# Interface edits in a nanobody modelled against an IclR-ED domain protein

A methionine on a β-strand, with a histidine and two valines nearby, marked the site on the target, an IclR-ED domain-containing protein from a Deltaproteobacteria bacterium. All structures and binding effects described here were computed, and none was measured.

Target sequence: MALIDDPTVVASLLTQMEAQLPISAQVTPEVRHMLRARKVLIPAHRRVQIEHVMYAGDEGGIVCGLAFPGSSREAVVISLTHLRIAAAHPLANAIREYQRTRVHKLSQSR

Starting nanobody (VHH): QVQLVESGGGLVQAGGSLRLSCAASGSISSFKYIGWYRQAPGKQRELVAAIFSSGNTYYADSVKGRFTLSRDNAKNTVYLQMNSLKPEDTAVYYCNVKRRGQYWGQGTQVTVSS

Residues were numbered sequentially along each chain, not by an antibody scheme. At the start, binder Tyr33 in CDR1 and Phe52 in CDR2 lay against target His52 and Met54, while binder residues 56 to 58 ran alongside target residues 73 to 77. Framework Leu47 also touched Met54, and binder Lys64 and Lys98 formed salt bridges with target Glu74 and Glu18, respectively. Each design was built from and compared with the best so far, called the reference.

## Design 1: p.Tyr58Ile

Binder Tyr58 in CDR2, which rested on target Val77, became isoleucine. Per the model, binding moved neither up nor down, and the starting design remained the reference. Ile58 touched target Met54 as well as Val77, but the pose shifted. Binder Ala50 gained contact with Met54, while Phe52 lost target Ala75 and Val77, so gains and losses may have cancelled.

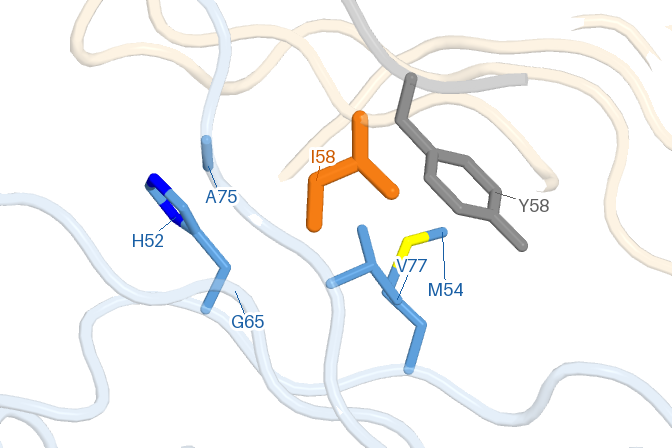
The p.Tyr58Ile edit, with the old side chain in gray, the new one in orange and target residues, including Met54 and Val77, in blue. These views use one predicted model apiece and draw its polar contacts as dashes; the description keeps to bonds found in a majority of the models.

## Design 2: p.Thr57Ser

Serine replaced CDR2 Thr57, whose backbone was hydrogen-bonded to those of target Arg73 and Ala75. The variant was predicted to bind about as tightly as the reference and was not kept. Ser57 retained only the Ala75 bond, suggesting that neither the threonine methyl group nor the bonding to Arg73 was essential.

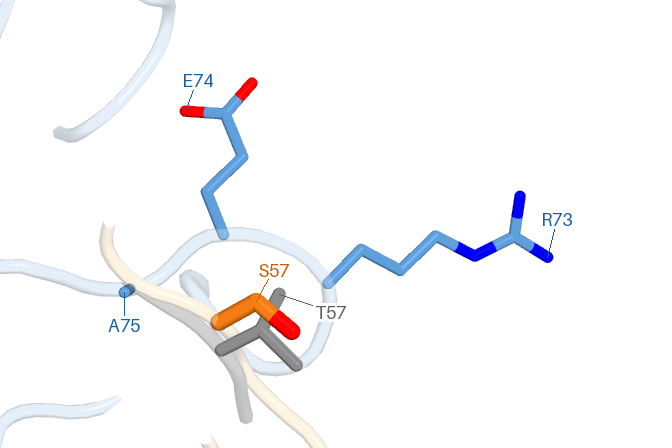
The p.Thr57Ser edit beside target Arg73, Glu74 and Ala75.

## Design 3: p.Asn56Arg

Binder Asn56 in CDR2, in contact with target Glu74 and Ala75, was changed to arginine. With this edit, predicted affinity climbed, and the design became the reference. Arg56 kept both contacts, added target Phe68 and Arg73, and hydrogen-bonded to the backbone of Phe68, Gly70 and Ser72. Its length and its several hydrogen-bond donors probably let it engage carbonyls in this target loop that asparagine could not reach.

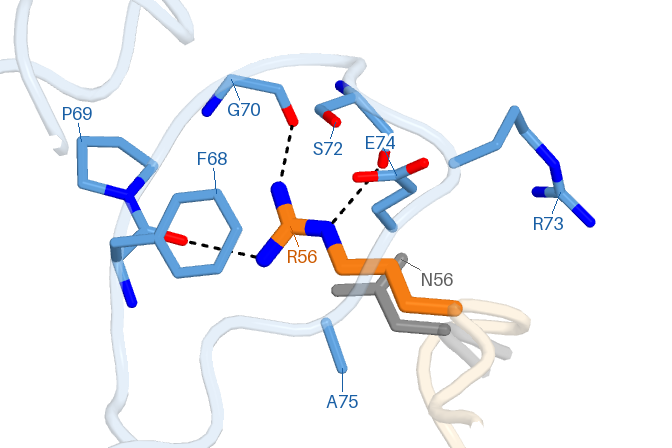
The p.Asn56Arg edit with target Phe68, Gly70 and Ser72 to Ala75.

## Design 4: p.Ser54Trp

Tryptophan replaced binder Ser54, a CDR2 residue with no consistent target contact. Modelled binding moved sharply downward, and serine was retained. The complex could not be placed reliably, so no contacts explained the loss. One possibility was that the bulky indole lacked room so close to binder Phe52 and Arg56.

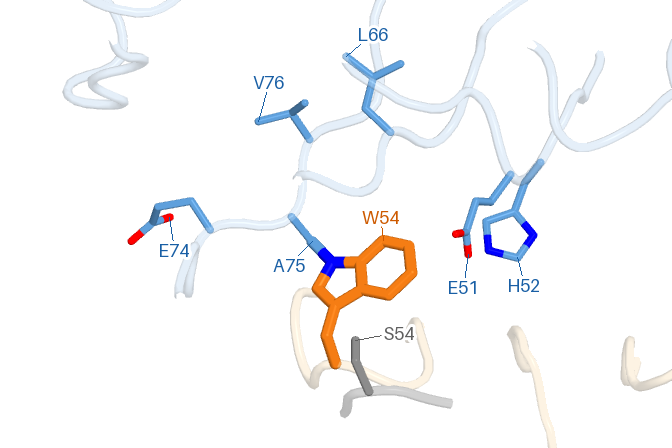
The p.Ser54Trp edit with target His52, Leu66, Glu74 and Ala75.

## Design 5: p.Tyr58Arg

Binder Tyr58, lying against target Val77, was exchanged for arginine. This variant was predicted to bind far less tightly than the reference and was dropped. No dependable pose emerged, leaving the cause uncertain, although a charged group would plausibly be a poor partner for the nonpolar surface around Val77.

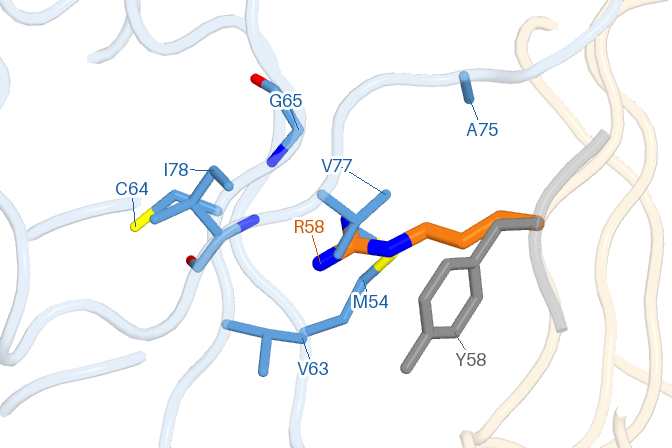
The p.Tyr58Arg variant laid onto the earlier design's pose, with target Met54, Val63, Ala75 and Val77.

## Design 6: p.Thr57Glu

Glutamate took the place of binder Thr57, which paired through its backbone with target Arg73 and Ala75. Computed affinity was preserved, and the reference stood. Glu57 kept that pairing and formed a salt bridge with Arg73, while binder Gln102 gained a hydrogen bond to target Glu18. Such polar contacts may have done little more than repay the cost of displacing water.

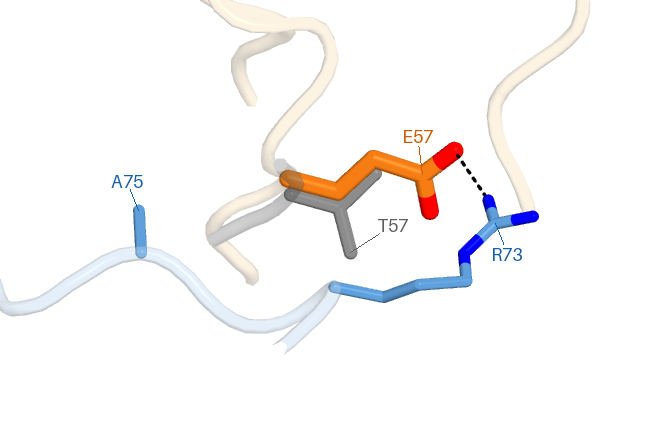
The p.Thr57Glu edit beside target Arg73 and Ala75.

## Design 7: p.Tyr58Thr

The ring of binder Tyr58, which met target Val77, gave way to a small threonine. In the model, binding neither rose nor fell appreciably, and tyrosine stayed. Thr58 still touched Val77. Together with the isoleucine result, this suggested that a β-branched side chain could stand in for the ring.

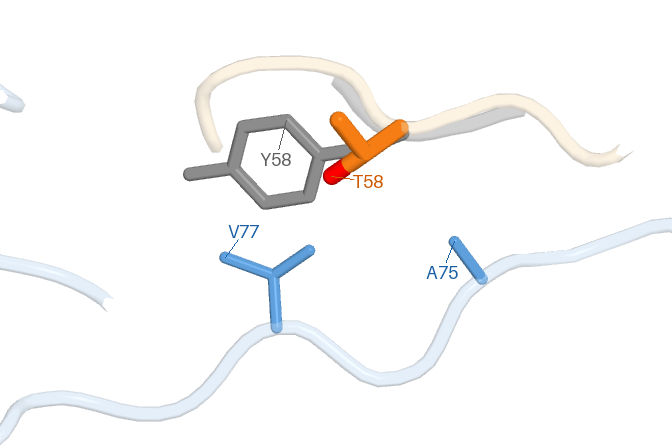
The p.Tyr58Thr edit with target Ala75 and Val77.

## Design 8: p.Tyr33His and p.Arg56Asn

Binder Tyr33, which covered target His52 and Met54, became histidine, and Arg56, bonded into the target loop, reverted to asparagine. The double variant was expected to bind much less tightly than the reference and was discarded. His33 reached only His52, Asn56 touched only Ala75, and framework Gln44 lost a contact with target Pro7. Both edited positions lost interactions, so the decline could not be assigned to either alone.

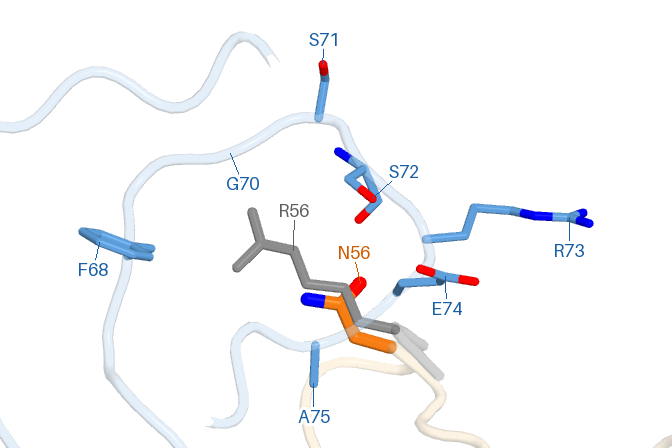
The p.Arg56Asn edit with target Phe68 and Gly70 to Ala75.

## Design 9: p.Tyr58Leu

Leucine was substituted for binder Tyr58, opposite target Val77. Predicted affinity fell steeply, and the edit was not carried forward. Leu58 still touched Val77, but binder Tyr33 lost target His52, and the framework contacts rearranged, with Gln44 leaving target Pro7 and Tyr55 for Leu3. The local contact did not explain the result. Since isoleucine and threonine had been tolerated, side-chain shape probably mattered more than hydrophobicity.

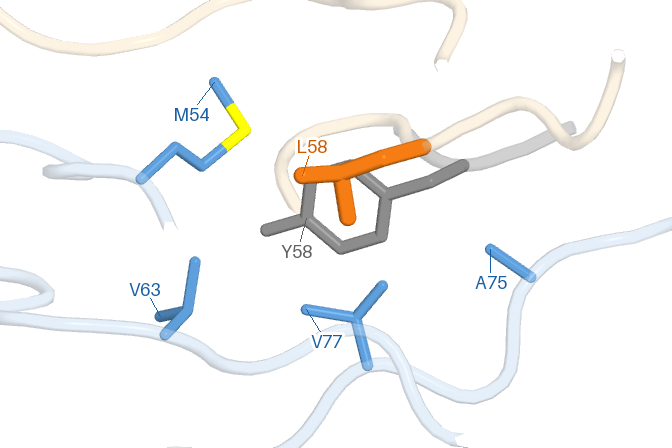
The p.Tyr58Leu edit with target Met54, Val63, Ala75 and Val77.

## Design 10: p.Arg56Ala

Binder Arg56, hydrogen-bonded to target Phe68, Gly70 and Ser72, was cut back to alanine. Per the model, binding dropped far below that of the reference, which kept its arginine. Ala56 touched target Glu74 and Ala75 but made none of the loop hydrogen bonds, implying that the outer part of the arginine supplied the benefit.

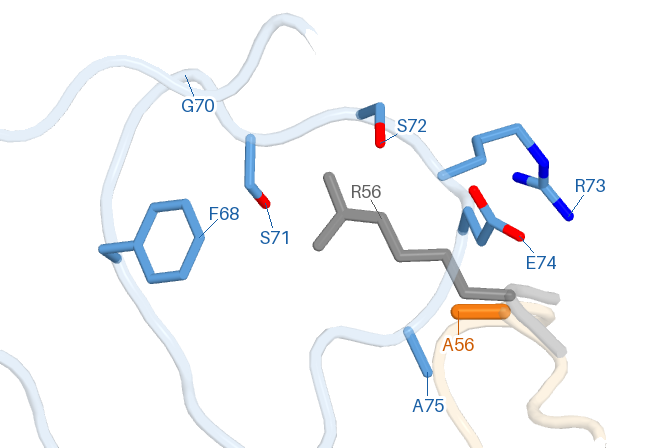
The p.Arg56Ala edit with target Phe68 and Gly70 to Ala75.

## Design 11: p.Tyr33Trp

CDR1 Tyr33, seated on target His52 and Met54, was enlarged to tryptophan. The variant was predicted to bind more tightly and became the reference, now carrying Trp33 and Arg56. Trp33 kept the same partners. Framework Leu47 gained packing and a backbone hydrogen bond with target Ala56, while binder Glu46 lost Ala56 and Gln44 lost target Pro7 and Tyr55. The broader indole probably covered the histidine and methionine more fully, although the resettled framework may also have contributed.

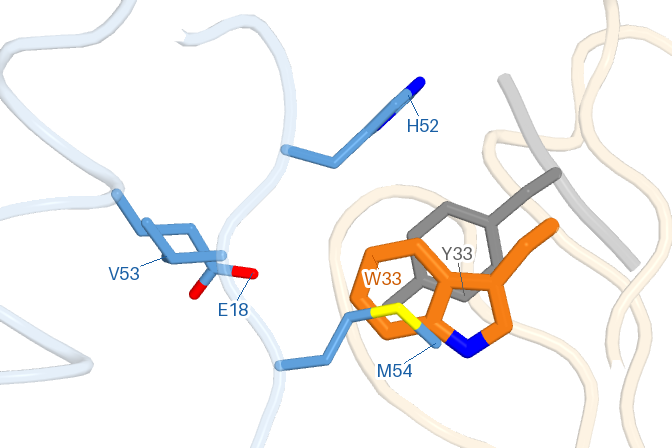
The p.Tyr33Trp edit with target Glu18, His52, Val53 and Met54.

## Design 12: p.Thr57Ile

Binder Thr57, still paired with target Arg73 and Ala75, became isoleucine. Modelled affinity held steady, and threonine was retained. Ile57 made the same backbone hydrogen bonds. With small, acidic and hydrophobic replacements all tolerated, this position appeared to act mainly through its main chain.

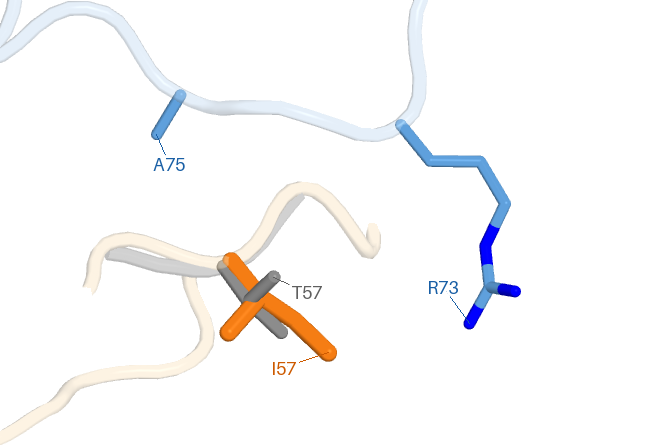
The p.Thr57Ile edit beside target Arg73 and Ala75.

## Design 13: p.Phe52Asp and p.Thr57Lys

Aspartate replaced CDR2 Phe52, which spanned target His52, Met54, Ala75 and Val77, and lysine replaced Thr57, the backbone partner of target Arg73 and Ala75. Computed binding moved far downward, and neither edit was kept. The pose was too uncertain to interpret. Given the tolerance at position 57, putting a charge on a largely nonpolar patch in place of Phe52 seemed the likelier cause, but repulsion between Lys57 and target Arg73 could not be excluded.

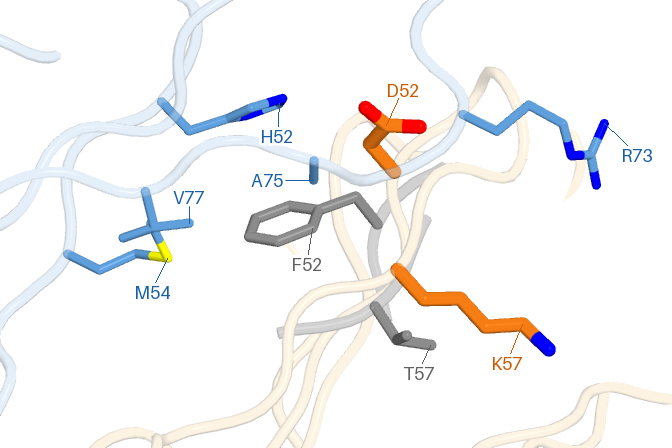
The p.Phe52Asp and p.Thr57Lys edits with target His52, Met54, Arg73, Ala75 and Val77.

## Design 14: p.Gly101Arg and p.Gln102Leu

In CDR3, Gly101 became arginine and Gln102 became leucine; neither had been in stable contact with the target. This variant was predicted to bind more tightly than the reference and replaced it. The new side chains also made no lasting contact, and the only gain was a hydrogen bond from framework Tyr37 to the backbone of target Tyr55. That bond had also appeared in designs 1 and 9, so it did not by itself explain the improvement. An indirect effect on CDR3 conformation was possible, and neither edit could be credited separately.

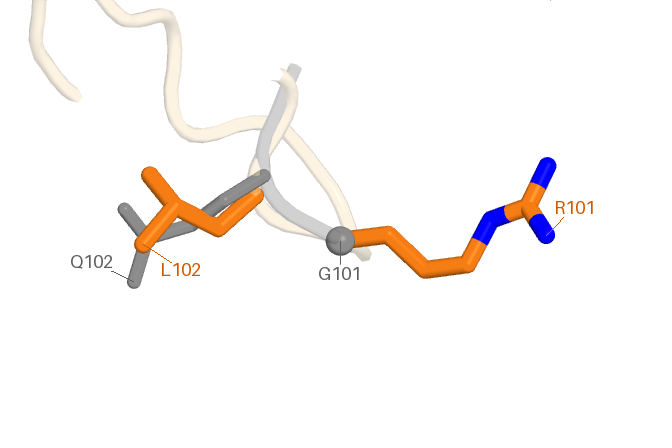
The p.Gly101Arg and p.Gln102Leu edits, with no target residue near enough to be drawn.

## Design 15: p.Arg56Asn

Binder Arg56, still engaging the target loop from Phe68 to Ala75, was returned to asparagine, this time as a single edit. Predicted affinity dropped sharply, and arginine stayed. Asn56 touched only target Arg73 and Ala75, and binder Lys64 came near the like-charged target Arg38. Loss of the loop hydrogen bonds was the probable main cause, and might also have been enough to account for design 8.

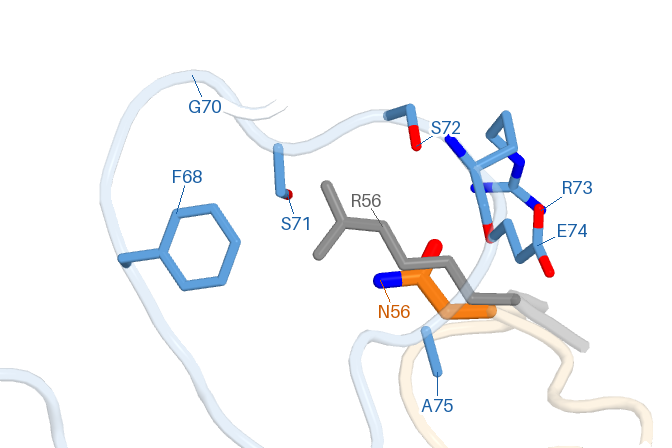
The p.Arg56Asn edit beside target Phe68 and Gly70 to Ala75.

## Design 16: p.Arg56Tyr

Tyrosine replaced binder Arg56, the hydrogen-bond donor to target Phe68, Gly70 and Ser72. Per the model, binding moved steeply downward, leaving the reference unchanged. Tyr56 lay against target Ser72, Arg73 and Ala75 without bonding to the loop backbone. Bulk apparently could not substitute for the guanidinium group.

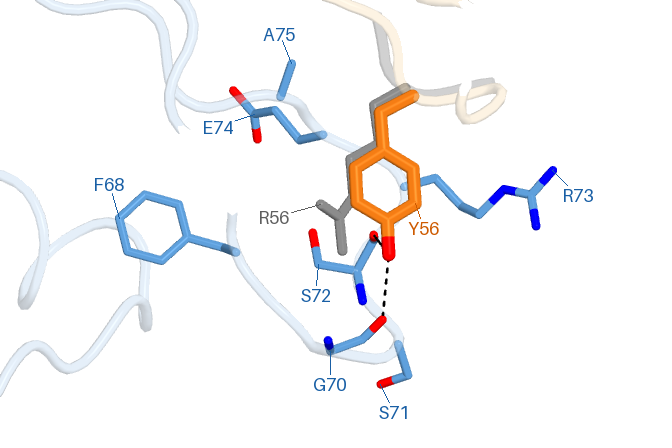
The p.Arg56Tyr edit with target Phe68 and Gly70 to Ala75.

## Design 17: p.Phe52Trp

Binder Phe52, set among target His52, Met54, Ala75 and Val77, was enlarged to tryptophan. The variant was computed to bind far less tightly than the reference and was not kept. Trp52 retained all those partners except Val77. Binder Ala50 gained target Met54, but Arg56 lost its packing against target Phe68. The indole was probably too large for a space that suited a phenyl ring, and may have disturbed the nearby arginine.

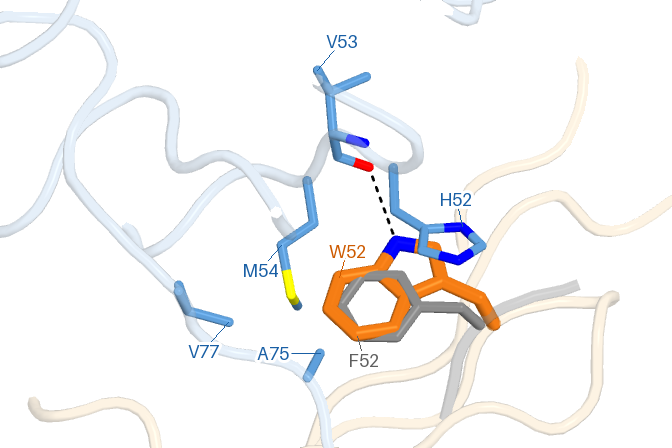
The p.Phe52Trp edit, with the old binder laid onto the new pose, beside target His52, Met54, Ala75 and Val77.

## Final design and target preferences

Design 14 was the best overall, combining p.Tyr33Trp, p.Asn56Arg, p.Gly101Arg and p.Gln102Leu. It was predicted to bind far better than the starting nanobody, and its interface was modelled with confidence.

Final sequence: QVQLVESGGGLVQAGGSLRLSCAASGSISSFKWIGWYRQAPGKQRELVAAIFSSGRTYYADSVKGRFTLSRDNAKNTVYLQMNSLKPEDTAVYYCNVKRRRLYWGQGTQVTVSS

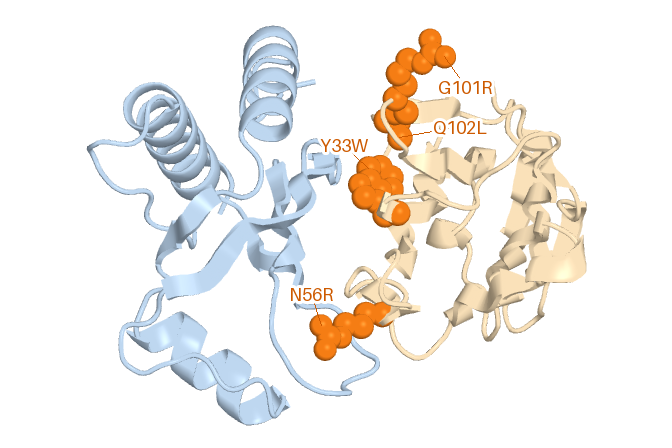
The whole final complex, with the target in pale blue, the binder in pale orange and side chains that differ from the start as orange spheres.

The predictions favored an interface carried by binder positions 33, 52 and 56. They preferred arginine at 56, bonded to the target backbone at Phe68, Gly70 and Ser72. Over target His52 and Met54 they preferred aromatics of different sizes, tryptophan at 33 and phenylalanine at 52. In support, framework Tyr37, Gln44 and Leu47 met target Tyr55, Leu3 and Ala56, respectively, and binder Lys98 paired with target Glu18.

Binder position 57 accepted varied side chains while its backbone stayed bonded to target Ala75, whereas 58 suited tyrosine or a β-branched residue against target Val77. Binder Arg101 and Leu102 were favored as a pair, for no evident reason at the interface. The predictions argued against asparagine, alanine or tyrosine at binder position 56, tryptophan at 52 or 54, arginine or leucine at 58, and aspartate at 52 combined with lysine at 57.